The target is a CHC2 zinc finger domain-containing protein from Comamonadaceae.

Target sequence: MKHISRKPAASSRTPSGYTGFSKRPSAKSSWVEIDPSVVFEDLLPDLAHGNNGFAWACCVFHDDNNPSLCVNVESGWYKCMSSNCGATGSNIVGFVSRLLGYEYAETRDYLEQHYG

Starting minibinder: DMREILRRVLALLESGDISAEEVLEELKKLVDSEDFERFYRLARESSNLEEYFDRVDRQSDDNGESFNIAALLVYFVIKGHYDNARVFIKLILQ

Predicted structure:
């Protein structure tokens, strides 16, 4: 996916259908439901990778020509190093929720249908 | 001034014999002593970067230009993550 809809309440990315299995079973599947690295690579072009899952990109939450957004592609953690922005969060659901303006539950459904 | 300090830090991190003490002395110049002491203590105490920044953000109210940059670099140096520190500084300086 190369871009995200800016219309949080009327997302055209809503899953086209439910089949009774659009939700994943909770057992072992809940432990690796959404891979943060796949989502970050899709949403943040030109990631500059370091070690231990850390990477940097231009922040998507403010207008920035500097790669001030630090992410961890293993955990989904992110923080913008610019003091004028300060966007931060602990997981990929929160990241996409902030980016799209969706509620947390809506964001989880979106991520499951799009990356699950 | 921040960029000059970071150039010196990068030179230290690219040397064949990295001294964490020397790197930290340069990083100390980026923030006031209270913030640096807090970064140093919290970096040693914290198990991961998320825990570290959660604590840094709760215990600090100074959001100057170099605050988050210094906090991140102190963390990487204390944890011995020199590769990450070099990548980040090079990105800032490019």
């Amino acid at each position: 996916m190369k871009h995200i809809s800016r219309k949080p309440a009327a997302s055209s990315r809503t899953p086209s259908g439910y089949t009774g299995f659009s939700k994943r079973p909770s057992a072992k599947s809940s432990w690796v439901e959404i891979d943060p690295s796949v989502v970050f690579e899709d949403l943040l072009p030109d990631l500059a990778h370091g070690n231990n899952g850390f990477a940097w990109a231009c922040c998507v939450f403010h207008d920035d020509n500097n790669p001030s957004l630090c992410v961890n592609v293993e955990s989904g953690w992110y923080k913008c190093m610019s003091s004028n922005c300060g966007a931060t969060g602990s997981n990929i659901v929160g990241f996409v929720s902030r980016l799209l303006g969706y509620e947390y539950a809506e964001t989880r459904d979106y991520l499951e249908q799009h990356y699950g | 001034d921040m960029r000059e300090i970071l150039r010196r830090v990068l030179a230290l991190l690219e040397s064949g014999d990295i001294s964490a003490e020397e790197v930290l002395e340069e990083l100390k110049k980026l923030v006031d002593s209270e913030d640096f002491e807090r970064f140093y203590r919290l970096a040693r105490e914290s198990s991961n970067l998320e825990e570290y920044f959660d604590r840094v953000d709760r215990q600090s109210d100074d959001n100057g230009e170099s605050f988050n940059i210094a906090a991140l670099l102190v963390y990487f140096v204390i944890k011995g993550h020199y590769d990450n520190a070099r990548v980040f500084i090079k990105l800032i300086l490019q």

All structures and binding outcomes here are computer predictions, not measurements.

The first mutant, E50F/L72F, is predicted to bind far more weakly than the starting design, our initial template. On binder helix 4, Phe50 lies against the target's Trp77 and Ser90, as the glutamate did. On helix 5, Phe72 keeps the leucine's contact with target Met81 but trades Trp56 for Cys70, Trp77 and Lys79. Elsewhere, binder Phe53 leaves target Met81, and binder Asn63 loses its hydrogen bond to the target's Ser83 backbone. The new rings may disturb the fit, though neither can be singled out.

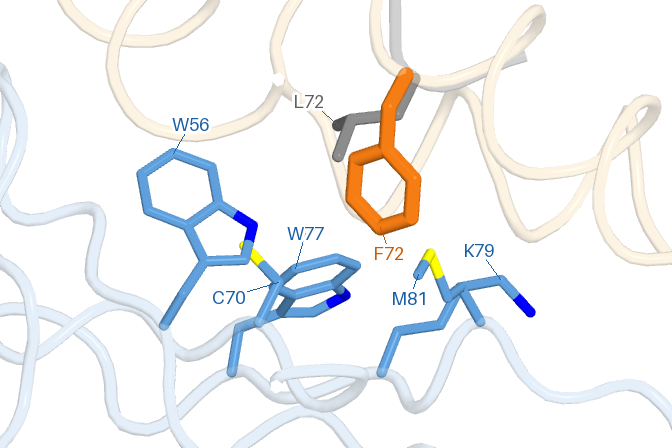
L72F beside target Trp56, Cys70, Trp77, Lys79 and Met81, with the old side chain in gray, the new one in orange and target residues in blue. Each close-up shows one of several predicted models, with close polar atoms joined by dashes; the text goes by what most predictions agree on, which may be fewer bonds.

H81M/I92R is predicted to be advantageous. Ile92, on binder helix 6, had no steady contact, whereas the long, polar arginine rests against target Asn66 and hydrogen-bonds to Ser68 and the Pro67 backbone. The binder's new Met81, in a loop, only grazes target Asn52 and Phe54. Arginine looks the likelier source of the gain, although it is not tested alone. The Phe53 and Asn63 contacts lost in the first mutant disappear here too, so they seem dispensable. This mutant becomes the template.

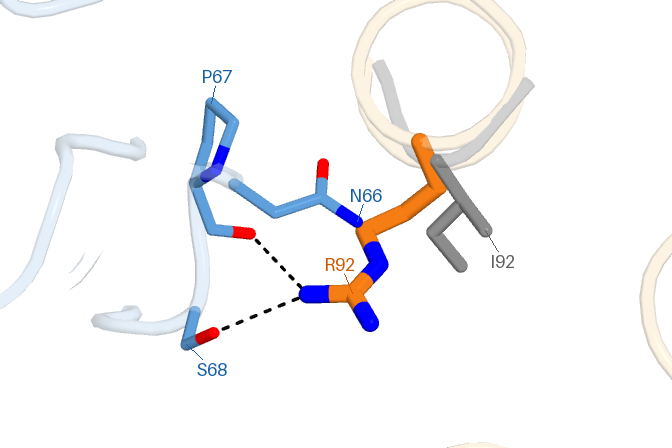
I92R with target Asn66, Pro67 and Ser68.

With L49F/F76L, predicted binding is much weaker. Phe49, on binder helix 4, keeps the leucine's contacts with target Phe54 and Trp77 and adds Asn72. On helix 5, however, Phe76 sat against the target's Phe54 and Trp56, and the smaller leucine finds no steady partner. Binder Leu72 also slips off target Met81. Losing that aromatic packing is a plausible cause, and the template stays as it was.

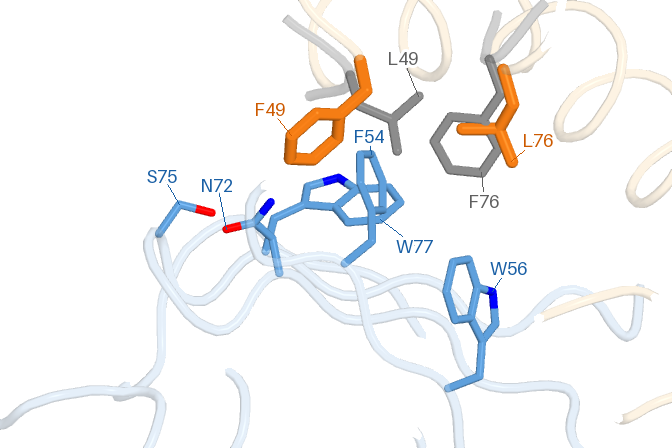
L49F and F76L among target Phe54, Trp56, Asn72, Ser75 and Trp77.

The calculation disfavors N68H/M81F. In the template, Asn68 on binder helix 5 both touches target Met81 and hydrogen-bonds to its backbone. Histidine keeps the touch and reaches target Lys79, but gives up the bond. Binder Phe81 settles against target Asn52 and Phe54, while Phe53 gains and Leu72 loses contact with target Met81. The extra packing may not make up for a well-placed hydrogen bond.

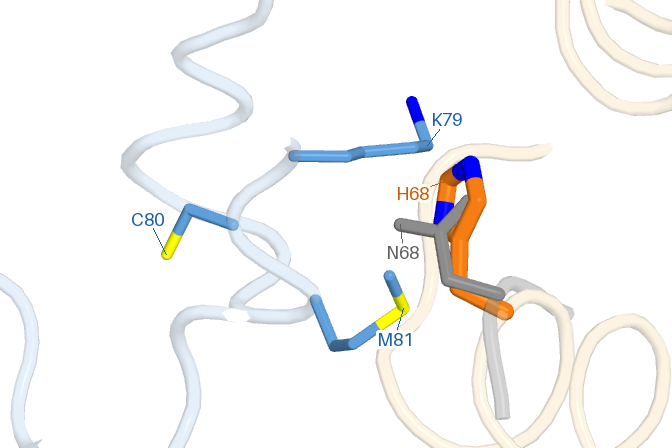
N68H near target Lys79, Cys80 and Met81.

E50R/N63L has a strongly negative predicted effect. Arg50 meets the same target residues as the glutamate, Trp77 and Ser90, and binder loop residue 63 remains at the fringe, near target Ser83. Binder Arg92 stops resting on target Asn66. These small shifts hardly explain the drop, though reversing a charge not far from the target's Lys79 could contribute.

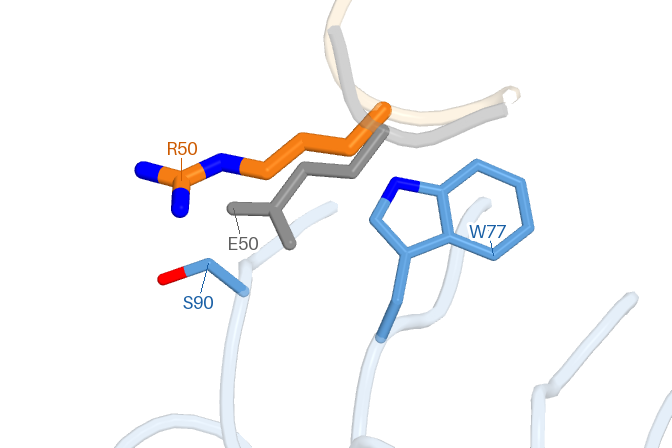
E50R beside target Trp77 and Ser90.

E50H/L72F is predicted to be highly damaging. His50 preserves the contacts with target Trp77 and Ser90, while Phe72 leaves target Met81 for Cys70, Trp77 and Lys79. Binder Ile69, Phe88 and Arg92 all pick up target Met81, but Arg92 loses its packing on Asn66 and its bond to Ser68. The recurrence of Phe72 casts suspicion on a rigid ring here, although Glu50 has been replaced both times.

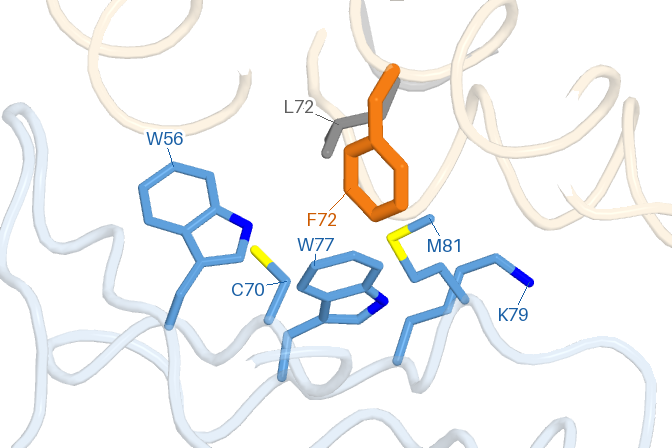
L72F with target Trp56, Cys70, Trp77, Lys79 and Met81.

For N68Q/L72I, the calculation points to far weaker binding. Glutamine, one carbon longer than asparagine, still touches target Met81 but misses its backbone hydrogen bond. Ile72 adds target Cys70, and binder Phe53 regains target Met81, yet Arg92 no longer bonds to the target's Pro67 backbone or Ser68. Either the longer amide or the branched isoleucine, a poorer helix former than leucine, could be responsible.

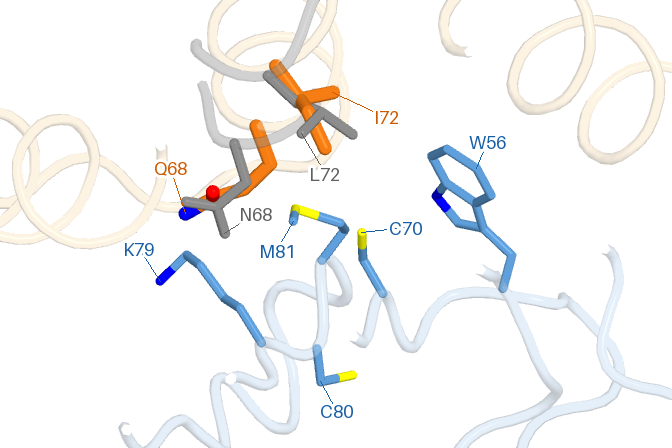
N68Q and L72I near target Trp56, Cys70, Lys79, Cys80 and Met81.

F76Y, on its own, is strongly disfavored by the calculation. Tyrosine lies against target Phe54 and Trp56 just as phenylalanine did, so the contacts offer no explanation. The only chemical difference is a hydroxyl, which may be crowded or cut off from water in this nonpolar spot.

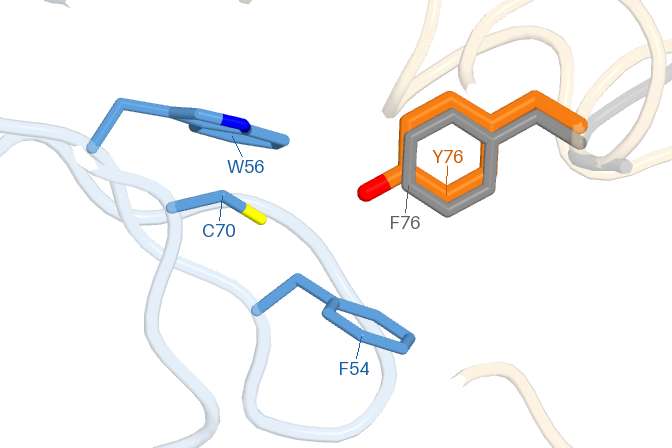
F76Y with target Phe54, Trp56 and Cys70.

Predicted binding falls sharply with G64F/M81R. Binder Arg81 now touches and hydrogen-bonds to target Asn52, and binder Asp83 adds packing on target Asn51, but Arg92 loses its bond to the target's Pro67 backbone. Phe64 merely brushes target Ser83. Glycine allows backbone angles that other residues resist, so replacing it in this binder loop may cause strain, though the pair does not isolate that effect.

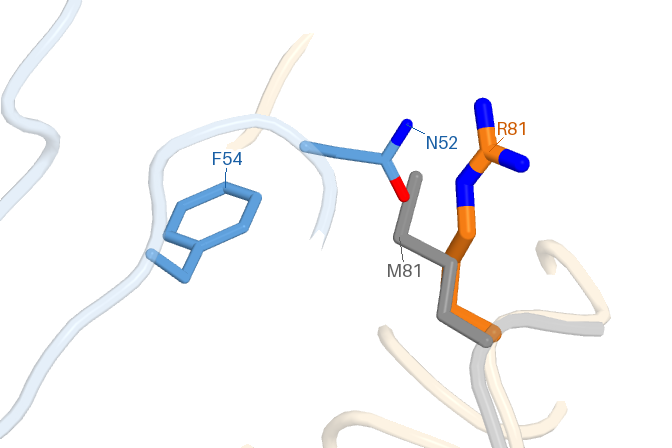
M81R beside target Asn52 and Phe54.

E65K/F76K is predicted to be severely damaging, and the model finds no reliable binding arrangement. In the template, Glu65 on binder helix 5 only skims target Ser68, Met81 and Ser83, while Phe76 sits on Phe54 and Trp56. Putting a charge into that aromatic patch is the likelier problem, in keeping with the tyrosine result.

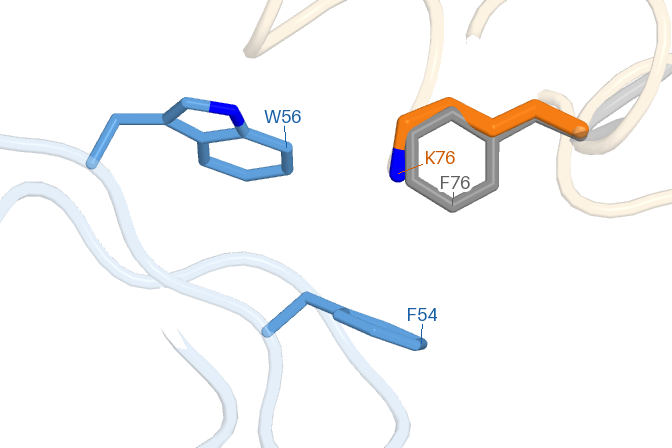
F76K, laid onto the template's pose, with target Phe54 and Trp56.

F88L is predicted to bind much more weakly. Leucine still reaches target Trp56 from binder helix 6, but Arg92, one turn along, loses its hold on target Asn66, Pro67 and Ser68. This suggests that the phenylalanine both covers the tryptophan and helps position the arginine.

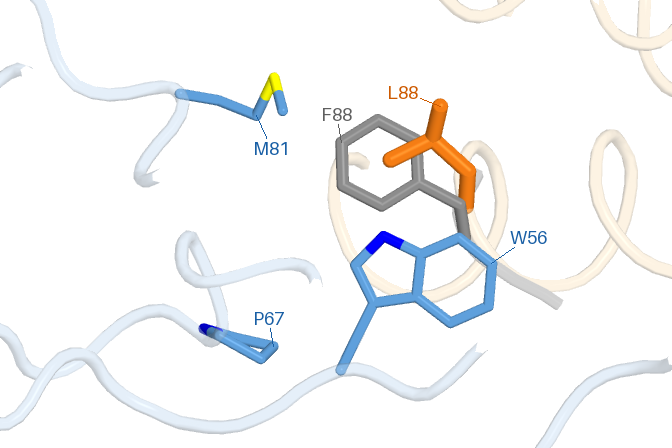
F88L near target Trp56, Pro67 and Met81.

The predicted effect of L72M is positive. Where the template's leucine touched only target Met81, methionine also reaches Trp56 and Cys70, and binder Phe53 and Ile69 close in on target Met81. Arg92 gives up its bond to target Ser68, apparently an affordable loss. Unbranched and flexible, methionine probably fits this hydrophobic space in a way that phenylalanine and isoleucine cannot. The mutant becomes the new template.

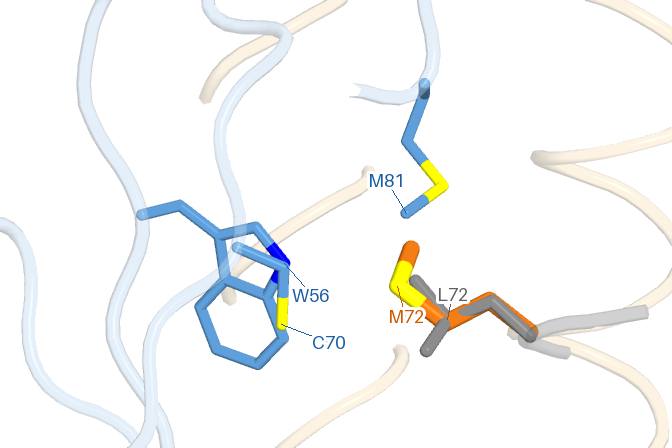
L72M with target Trp56, Cys70 and Met81.

M81S is predicted to be tolerated, with essentially no change. The binder's methionine only grazed target Asn52, and serine makes no steady contact. This loop side chain seems to add little, which supports Arg92 as the source of the earlier gain. With no clear improvement, the template keeps methionine.

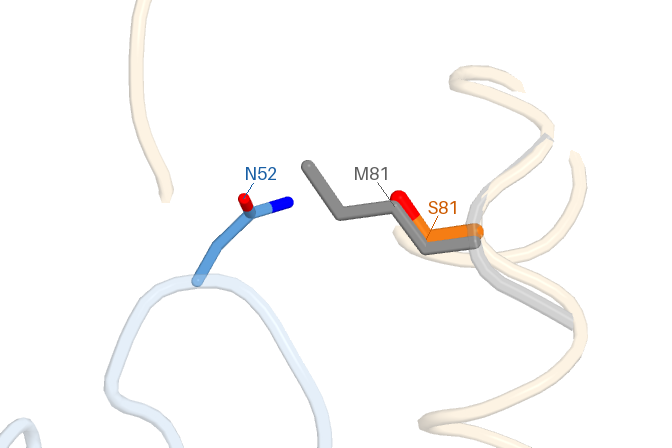
M81S beside target Asn52.

E50T/N84Y is heavily disfavored by the calculation, which yields no dependable model of the complex. In the template, Glu50 lies against target Trp77 and Ser90. Asn84, on binder helix 6, hydrogen-bonds to the target's Asn51 backbone while nestling against Asn51, Phe54 and Trp56. A bulky tyrosine is unlikely to reproduce that fit, but Thr50 may share the blame.

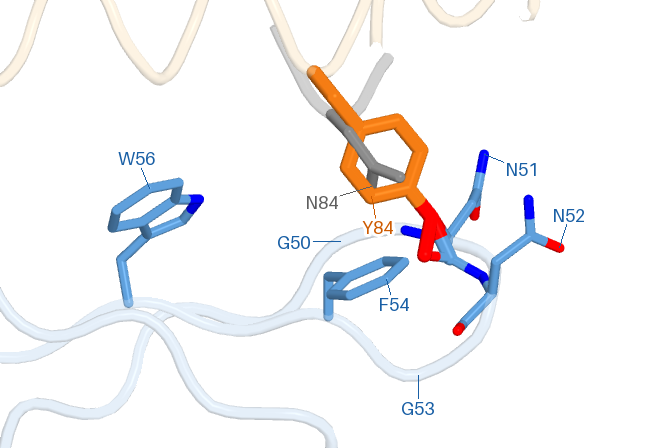
N84Y with target Gly50, Asn51, Asn52, Gly53, Phe54 and Trp56.

With F53M, predicted binding stays about the same. Methionine, on binder helix 4, retains the contacts with target Trp77 and Lys79 and drops the one with Met81. A sizeable nonpolar side chain appears to be enough here, with or without a ring. The template is unchanged.

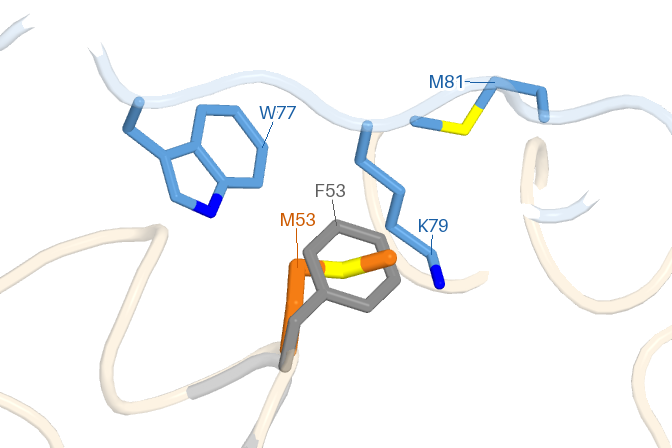
F53M near target Trp77, Lys79 and Met81.

The predicted effect of F88Y is strongly negative. Tyrosine stays on target Trp56, and binder Asn63 gains contact with target Ser83. However, binder Ile69 leaves target Met81, and Arg92 loses its packing on target Asn66 and its bond to the Pro67 backbone. A slightly larger side chain thus seems to unsettle the arginine much as a smaller one did.

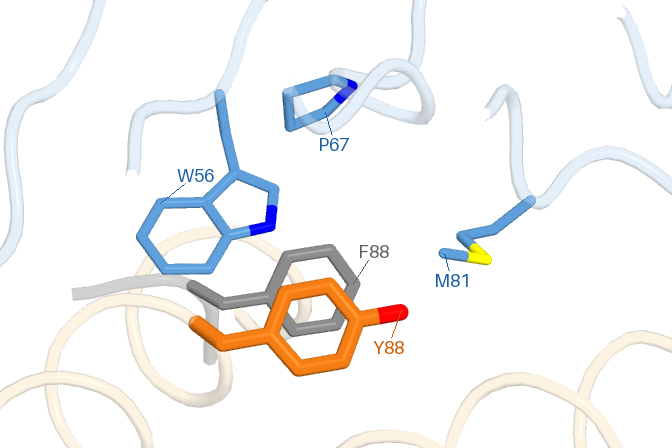
F88Y with target Trp56, Pro67 and Met81.

L49I is neutral in the calculation. Isoleucine covers target Phe54 and Trp77 as leucine did, although binder Phe53 drifts off target Met81. This site appears to accept either shape of aliphatic side chain, and the template retains leucine.

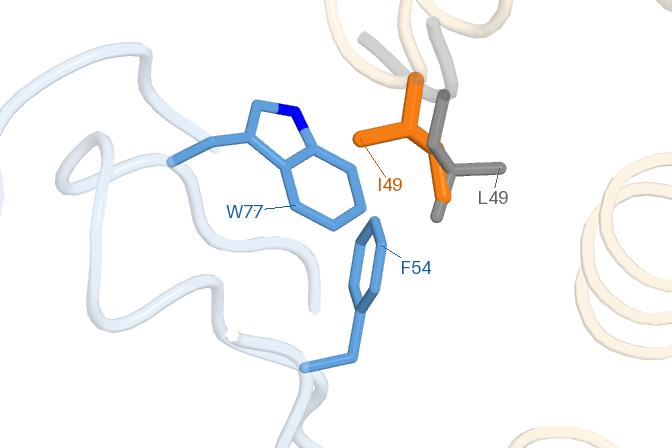
L49I beside target Phe54 and Trp77.

L91F leaves predicted binding roughly where it was. On binder helix 6, the ring keeps the leucine's contacts with target Ala48, Trp56 and Pro67 and adds Ala57. Binder Glu65 and Arg92 also gain packing on target Ser82 and Pro67, respectively. There seems to be room for a larger residue, but the added contacts bring no clear benefit, so Leu91 stays.

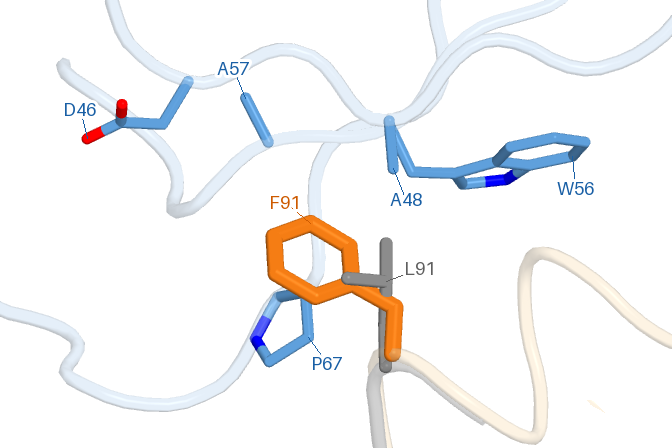
L91F among target Asp46, Ala48, Trp56, Ala57 and Pro67.

Predicted binding is weaker for E65K/F88W. Lys65 loses the glutamate's glancing contacts, while Trp88 remains on target Trp56 and extends to Met81. Binder Ile69 leaves target Met81, and Arg92 again stops resting on target Asn66. That echoes the other substitutions at position 88, though the charge reversal may also matter.

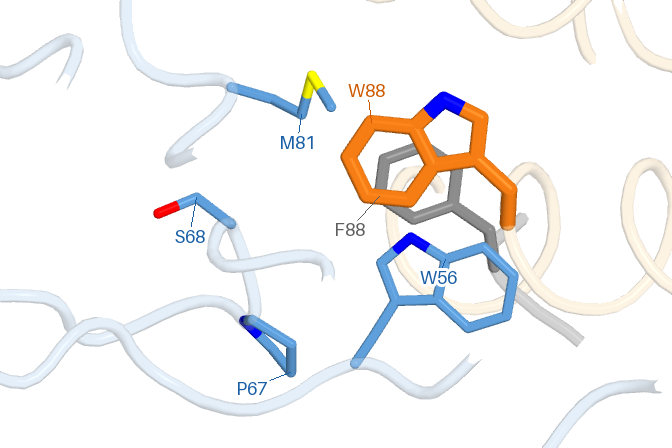
F88W with target Trp56, Pro67, Ser68 and Met81.

The best design overall carries L72M/H81M/I92R. It is predicted to bind far more tightly than the starting minibinder, and its interface is modelled with confidence.

Final sequence: DMREILRRVLALLESGDISAEEVLEELKKLVDSEDFERFYRLARESSNLEEYFDRVDRQSDDNGESFNIAAMLVYFVIKGMYDNARVFIKLRLQ

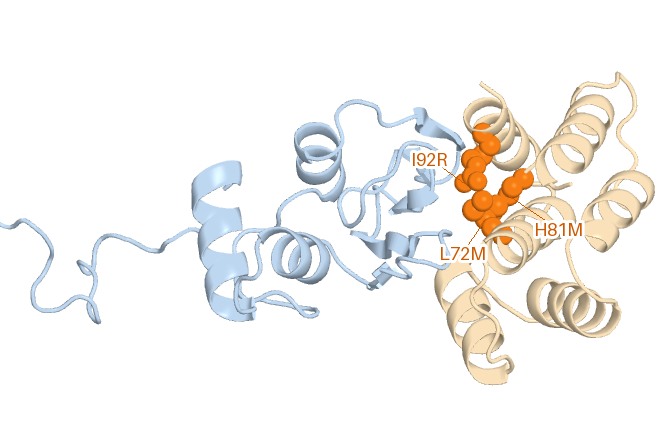
The final complex, with the target in pale blue, the binder in pale orange and the side chains that differ from the start as orange spheres.

The predictions favor a binder that closely covers the target's exposed Phe54, Trp56, Trp77 and Met81 with nonpolar side chains. Binder positions 76 and 88 are the most clearly demanding, and both do best with phenylalanine. Position 72 prefers a flexible methionine reaching target Trp56, Cys70 and Met81. There is more freedom at 49 (leucine or isoleucine), 53 (phenylalanine or methionine) and 91 (leucine or phenylalanine), while Ile69 and Val87 complete the packing.

Around this core, the favored design places polar groups. Binder Arg92 bonds to target Asn66 and the Pro67 backbone, Asn68 to the Met81 backbone, and Asp83 and Asn84 to Asn51, while Asp57 forms a salt bridge with target Lys79. Binder position 81 appears to contribute little.

The calculations argue against a hydroxyl at 76 or 88, a smaller side chain at 88, and probably a charge at 76 or a ring at 72. Binder Glu50, Gly64, Asn68 and Asn84 are safest left alone, though they were only replaced in pairs with other residues. Extra contacts are a poor guide by themselves, especially when they come at the expense of the hydrogen bonds to the target's backbone.